# Designing a minibinder for a Neisseriaceae DUF3168 protein

The target is a DUF3168 domain-containing protein from Neisseriaceae.

Target sequence: MIEQVLIKQIKADLPNLPIYHDFAPPKAKPPLMILSRVGGAGHRFLERKGAYEVRVQISVWAIERIQAVQLSRQIEQSLFRLPELSSNGATVAVHDVDTDWRGMRQDFLIFEQS

Starting binder sequence: GETMLDVAEEALRFARERPEYSANFVKSVEFVAKLAKGAGDDPDSYRSILRFALSLPEKHGVDAAPFERFFQRMERLSQ

In silico complex, binder last:
């Protein structure tokens, strides 16, 4: 499962960063990362093996903007060690009004092989 | 006729022969060839491979200019 590949890679480089799939639990505290599959056309173009391009959204949240930015750069550097992964657009600054957390959000594309 | 795999393998040889390209960059170019080897001849598969290949110079901080000829050939194949 592609999410596990991404989580394993990030945990190898950022072992103290909590990572949640889809949403953080109500009591979770920043800094933390959320990972979601947000799209991905099934492009079966490897004739003998199924392969398709998966779009994943990663957001990292922190109390302060500077920490969120620094963590997002570290996450990107870690993921770029995966040869099958590319970025999909620029990192976007986001703000959660309810928690007052600062976030950085970025999409990535990765090929999943069976 | 020239295939996507032919172009990708030529690009891979080009990158392997030059010490300025990191092992991580070369692995990504090798992955392009792996995708091309598995692909059918359909344009959608070729466009996906081209899109991935076009992302690699920025990902690895590599000058795209030496690779433009490969991108142009891949684009023609994707039409």

All structures and binding outcomes here are computer predictions from a model of the interface, not measurements.

## Along binder helices 2 and 3

What happens with S28I+L35M, which puts isoleucine and methionine into helix 2 of the starting binder?

Result: A large predicted loss, so the starting binder remains the parent sequence, the best design so far and the basis of the next variant. In the parent, S28 only grazes target P83, while L35 rests against target F111. The variant has no reliable docked position, so its contacts are unknown and neither change can be singled out.

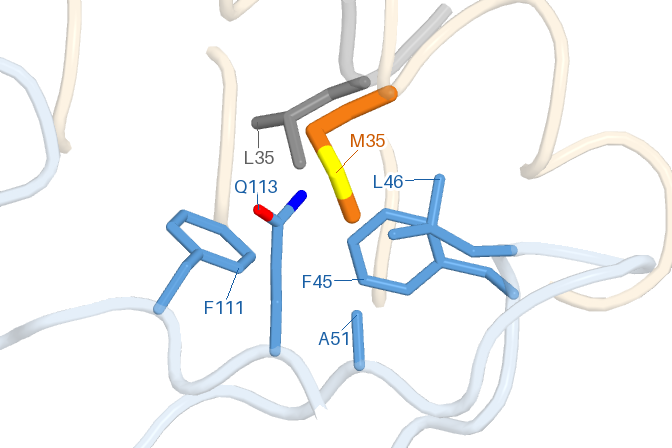
L35M, with the variant laid onto the parent's pose, shows the old side chain in gray, the new in orange, and target F45, L46, A51, F111 and Q113 in blue. In every panel, a dashed line is a polar contact in that particular model; only those that persist from model to model count as bonds in the text.

How does the binder respond to F31R+S55H, with arginine in helix 2 and histidine in helix 3?

Result: The predicted loss is large. Binder F31 normally lies against target E84 and F111, whereas S55 hardly reaches target S86. Trading an aromatic ring for a charge beside target F111 may be the greater cost, but the changes come together and the model cannot place this variant with confidence.

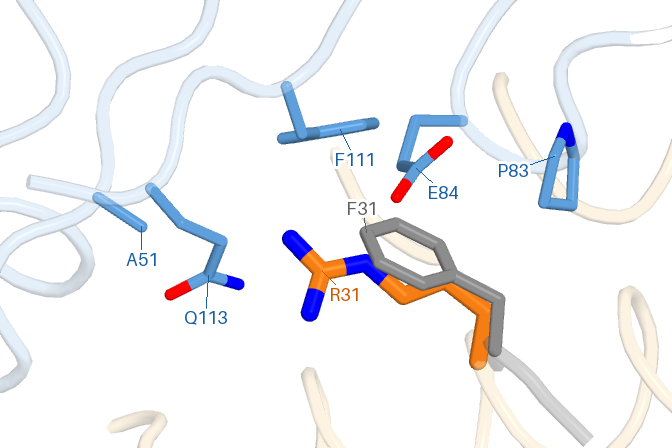
F31R is shown with target A51, P83, E84, F111 and Q113.

What does E30R+Y46D do, reversing a charge in helix 2 and adding one in helix 3?

Result: Predicted binding is essentially unchanged, and the parent stays. Neither position holds a steady contact with the target before or after, which probably explains why such different chemistry is tolerated.

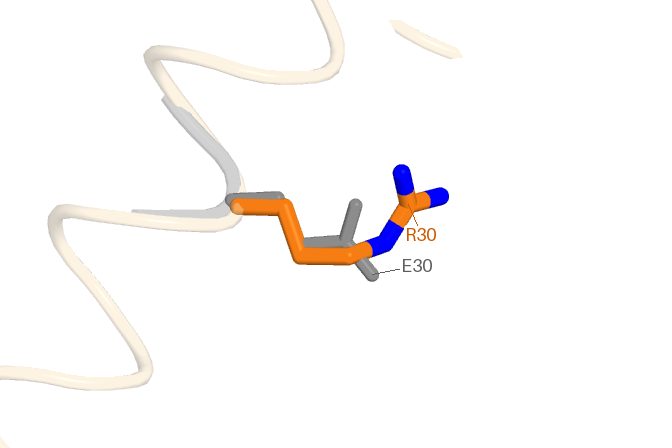
E30R is shown with no target residue near enough to draw.

What if L35A alone shortens a helix 2 side chain to a methyl group?

Result: This brings a predicted loss, and the change is dropped. Binder L35 meets the ring of target F111, and with alanine the binding arrangement becomes uncertain. Leucine's length and nonpolar surface seem to help cover that ring.

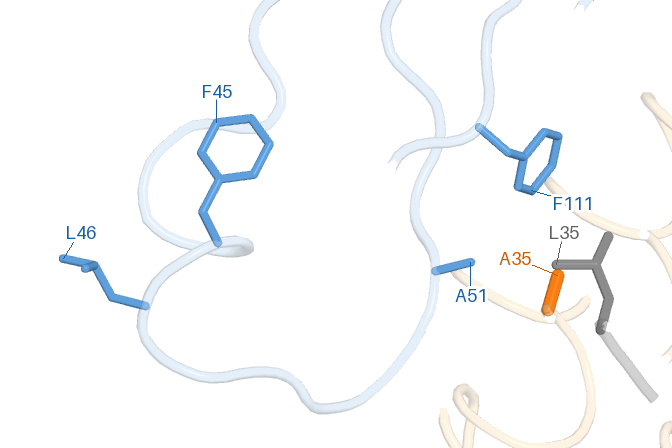
L35A appears alongside target F45, L46, A51 and F111.

How does K34I+K59R fare, replacing a lysine in each of the two helices?

Result: It gives a large predicted loss. In the parent, K34 just brushes target Q113, while K59 lies against target F80 and hydrogen-bonds to the backbone of target L82 and L85. Arginine keeps the charge, but its broad, flat tip may not fit where lysine's compact one does. That remains a guess, given the second change and the lack of a dependable modelled complex.

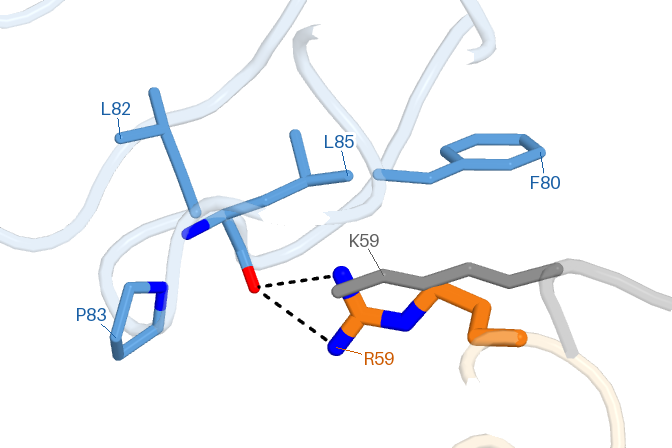
K59R is shown with target F80, L82, P83 and L85.

## Around target residues 80 to 86

What comes of F52H, which exchanges a phenyl ring in helix 3 for a smaller, polar one?

Result: A large predicted gain, and this variant becomes the parent sequence. Binder F52 sits against target E84, S86 and F111. H52 keeps E84 and F111, touches L85 in place of S86, and adds a hydrogen bond to the backbone of target P83. Binder R51 also picks up contact with target L109. Histidine appears to suit a site where backbone polar groups adjoin nonpolar surface, since it offers both a flat ring and a hydrogen-bonding nitrogen.

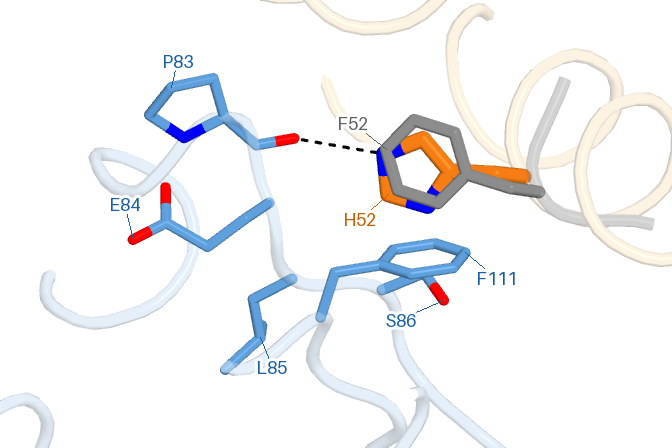
F52H is shown among target P83, E84, L85, S86 and F111.

What happens when H52Y puts tyrosine at the same position?

Result: There is a large predicted loss, so H52 stays. Tyrosine also hydrogen-bonds to the target P83 backbone and leans on P83 and F111, but it gives up target E84 and L85. Binder R51 leaves target L109 as well. The hydrogen bond alone is evidently insufficient, and the longer side chain may be unable to make it while lying snugly in the site.

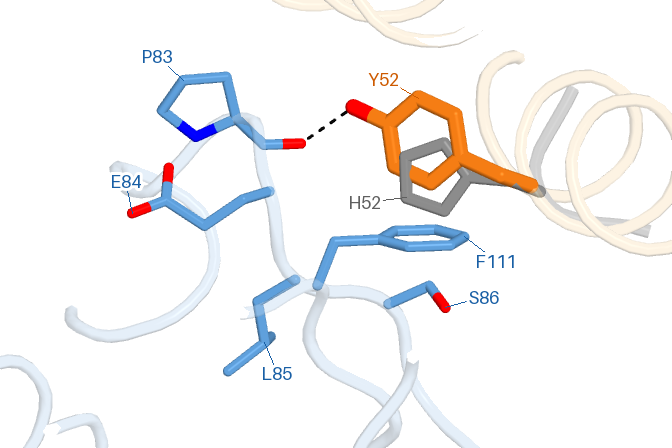
H52Y appears with target P83, E84, L85, S86 and F111.

What is the effect of S48Y+K59Y, placing two tyrosines on helix 3?

Result: The pair produces a large predicted loss. In the parent, S48 hydrogen-bonds to target H43, and K59 engages target F80 and the backbone of L82 and L85. Bulky rings could crowd either site, but no trustworthy pose emerges to show whether they do.

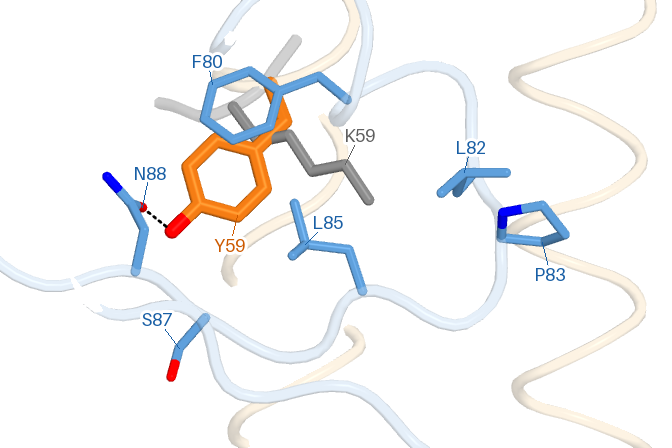
K59Y is shown with target F80, L82, P83, L85, S87 and N88.

How does K34S+H52F perform, with serine in helix 2 and phenylalanine in helix 3?

Result: A large predicted loss follows. S34 forms a hydrogen bond to target Q113, which K34 scarcely touches. F52 contacts target E84, L85, S86 and F111 but cannot hydrogen-bond to the P83 backbone, and binder R51 loses target L109. Since F52H alone gives a large predicted gain, its reversal is the likely cause.

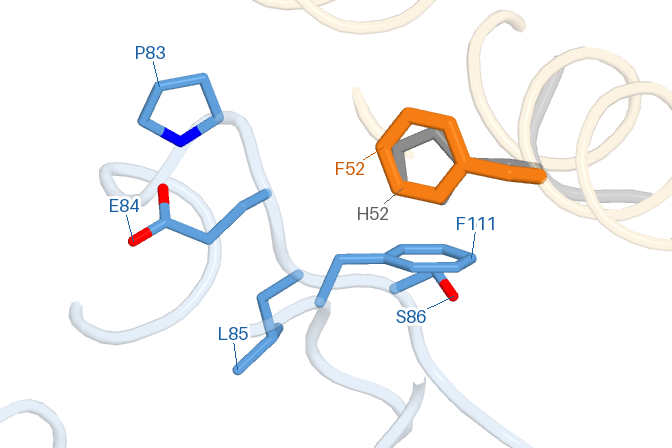
H52F is drawn beside target P83, E84, L85, S86 and F111.

And what about S45A+H52F, with both changes in helix 3?

Result: Again the predicted loss is large. Binder position 45 touches target F45 as either serine or alanine. F52 once more lacks the bond to the target P83 backbone, while binder F31 loses target P83 and binder R51 loses target L109. The same outcome with a different companion change points further toward the missing histidine.

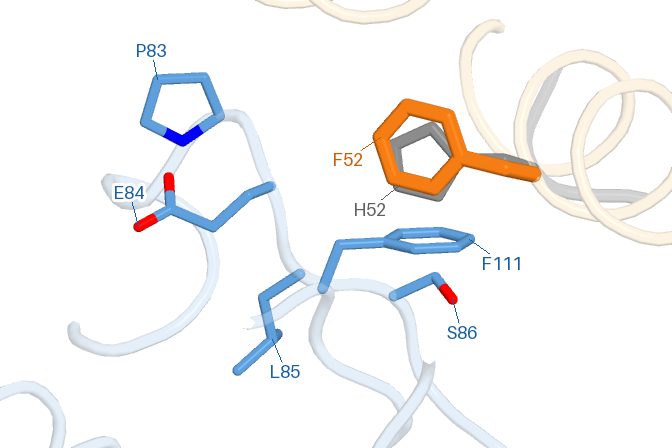
H52F in this variant is shown with target P83, E84, L85, S86 and F111.

## Around target H43, F45 and F111

What follows from G38L+S48I, which adds a branched nonpolar side chain to each of helices 2 and 3?

Result: A predicted gain, and both changes join H52 in the parent sequence. I48 trades serine's hydrogen bond to target H43 for packing against H43 and F111. Binder position 38 remains marginal, skimming target F45, L46 and K49 as glycine and K49 and A51 as leucine. The added nonpolar contact makes I48 the more plausible contributor, though no variant isolates it. Binder R51 loses target L109 here too, so that contact seems dispensable.

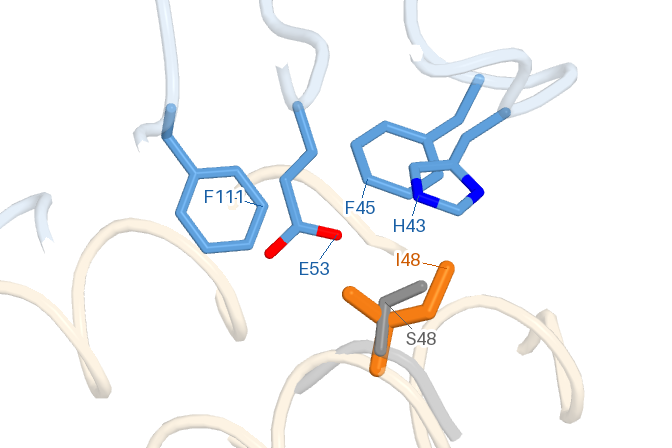
S48I is shown with target H43, F45, E53 and F111.

What happens when L35F+L38R swaps two helix 2 leucines for an aromatic and a charged residue?

Result: The variant suffers a large predicted loss and is set aside. F35 keeps contact with target F111 and adds L46, while R38 only skims target G50, A51, Q113 and S114. These contacts do not explain the loss, and either change could be responsible.

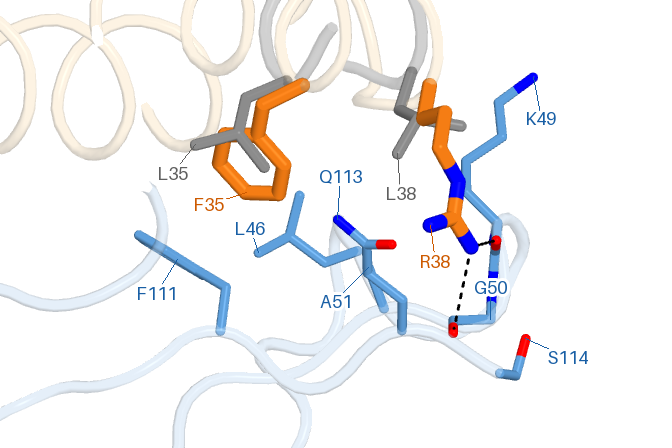
L35F+L38R appears with target L46, K49, G50, A51, F111, Q113 and S114.

## The target's P83 loop and nearby strands

How does H52I+K59L fare, making two helix 3 positions aliphatic?

Result: The model returns a large predicted loss. The parent's H52 and K59 hydrogen-bond to the target backbone at L82, P83 and L85, which neither new side chain can do. Losing those bonds is a reasonable explanation, although the variant cannot be docked reliably enough to confirm it.

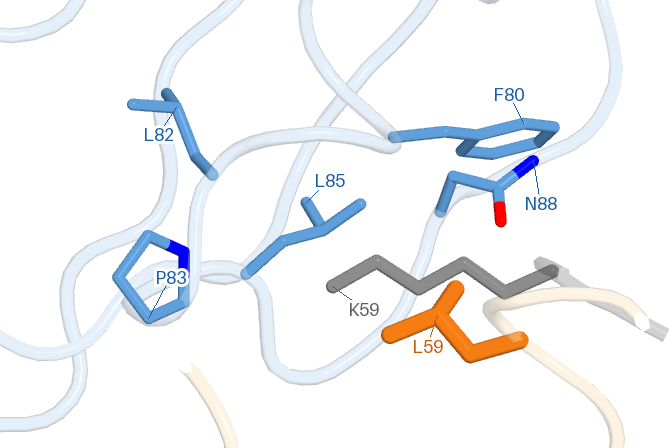
K59L is shown with target F80, L82, P83, L85 and N88.

What does P19R+F31A do, changing a loop proline and a helix 2 phenylalanine?

Result: It leads to a large predicted loss. Binder position 19 has no lasting target contact in either form. F31 spans target P83, E84 and F111, whereas A31 reaches only P83. Binder K27 gains contact with target P83, but H52 loses target L85. The missing ring probably matters most, though removing proline could also affect the binder's fold.

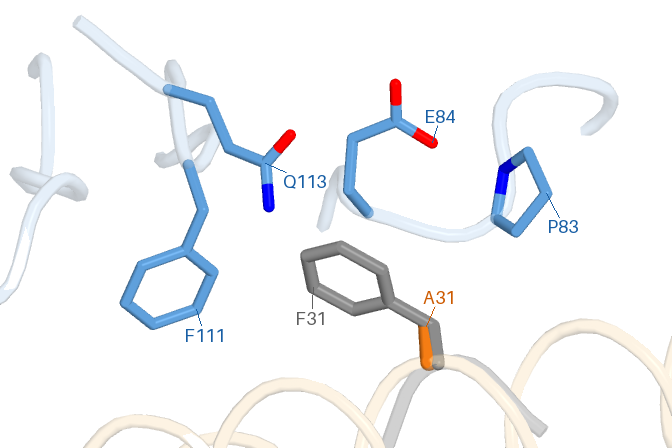
F31A is drawn with target P83, E84, F111 and Q113.

What if K59Q alone replaces a charged amine on helix 3 with a neutral amide?

Result: A predicted loss, so lysine is kept. Q59 still touches target F80 and adds S86, but it hydrogen-bonds to the target backbone at S87 instead of L82 and L85. Elsewhere, binder S28 settles against target P83 and the backbone of binder A39 bonds to target K49, without making up the difference. Lysine's reach and positive tip seem better matched to the backbone oxygens of this site.

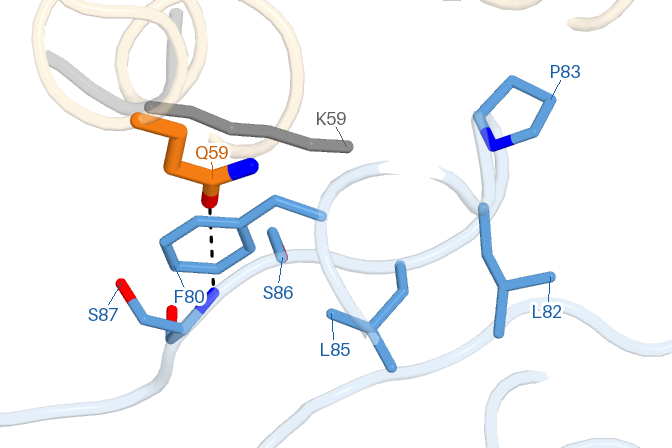
K59Q appears among target F80, L82, P83, L85, S86 and S87.

## Around target E53, R81 and P83

What is the effect of R51N+H52W, at neighboring positions in helix 3?

Result: The predicted loss is large. N51 loses the salt bridge that binder R51 makes with target E53. W52 hydrogen-bonds to E53 instead of the target P83 backbone and lies against target E84, L85, S86 and F111. Binder I48 loses target F111, while binder K27 gains target P83. The big ring may disturb nearby packing, but its effect cannot be separated from that of the lost charge pair.

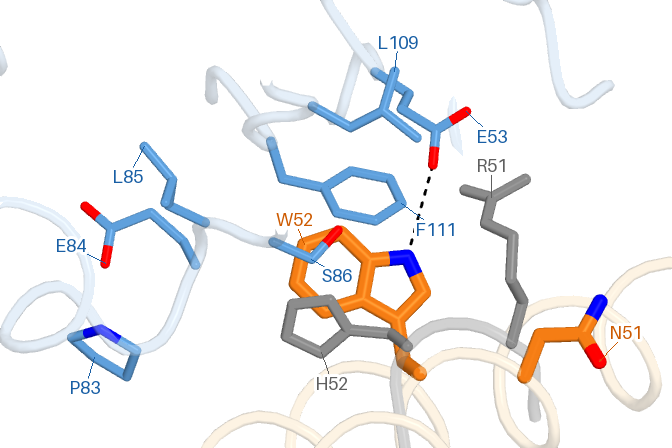
R51N+H52W is shown with target E53, P83, E84, L85, S86, L109 and F111.

How does the binder respond to G1S+N24D, with serine at its N-terminus and aspartate in helix 2?

Result: It shows a predicted gain, and both changes enter the parent sequence. Binder N24 has no steady partner on the target, but the similarly sized, negatively charged D24 forms a salt bridge with target R81. Position 1 makes no lasting contact either way. The new charge pair is therefore the likely reason, although N24D is not tested alone.

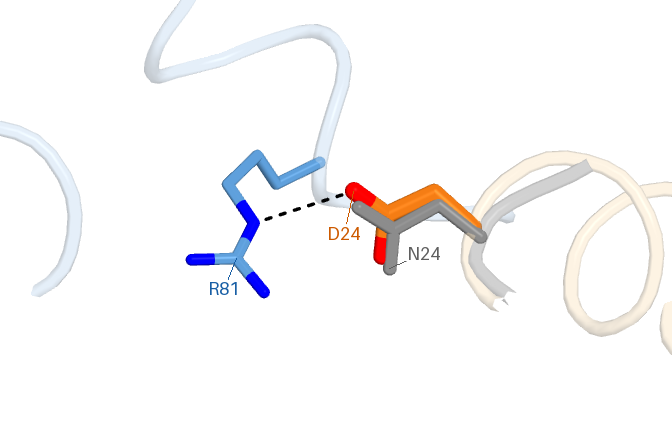
N24D is shown beside target R81.

What comes of R51V+H52Y, setting valine and tyrosine side by side in helix 3?

Result: A large predicted loss leaves the parent in place. Binder V51 cannot form the salt bridge to target E53. Y52 retains the bond to the target P83 backbone and contact with F111, but loses E84 and L85. H52Y is already costly alone, so valine's share is unclear.

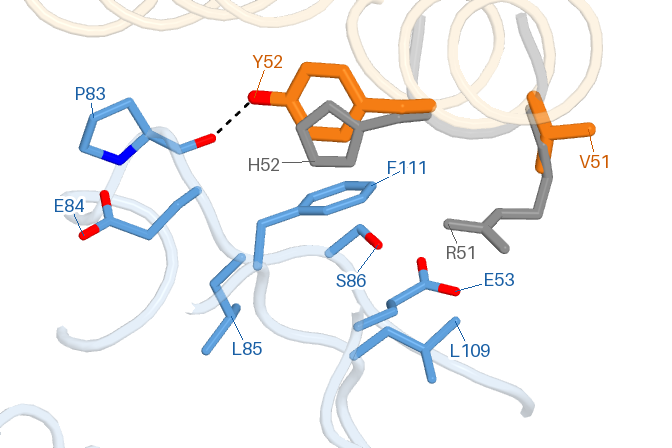
R51V+H52Y appears with target E53, P83, E84, L85, S86, L109 and F111.

## The interface as a whole

The best design carries G1S+N24D+G38L+S48I+F52H. It shows a large predicted gain over the start, with a confidently modelled interface.

Final binder sequence: SETMLDVAEEALRFARERPEYSADFVKSVEFVAKLAKLAGDDPDSYRIILRHALSLPEKHGVDAAPFERFFQRMERLSQ

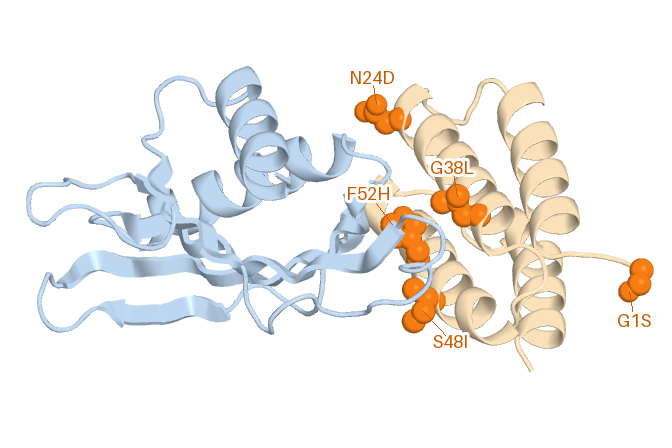
The final complex shows the target in pale blue and the binder in pale orange, with side chains that differ from the start as orange spheres.

The predictions most clearly favor histidine at binder position 52. Of the residues tried there, it alone is seen to combine a hydrogen bond to the target P83 backbone with packing against E84, L85 and F111. They also favor lysine at binder position 59, lying against target F80 and bonding to the backbone of L82 and L85.

Around target F111, the favored binder surface is nonpolar: an aromatic ring at 31, leucine at 35 and probably isoleucine at 48. In the final model, binder S45, I48 and I49 also cover target F45. Two charge pairs accompany this packing, binder D24 with target R81 and binder R51 with target E53, though their value is inferred only from paired changes.

The predictions argue against tyrosine or phenylalanine at binder position 52, alanine at 35 and glutamine at 59. Paired changes further suggest avoiding tryptophan or isoleucine at 52, other replacements for L35 or K59, and removal of the F31 ring or the R51 charge. Overall, they favor side chains that cover the target's aromatic rings and reach its backbone hydrogen-bonding groups without giving up neighboring contacts.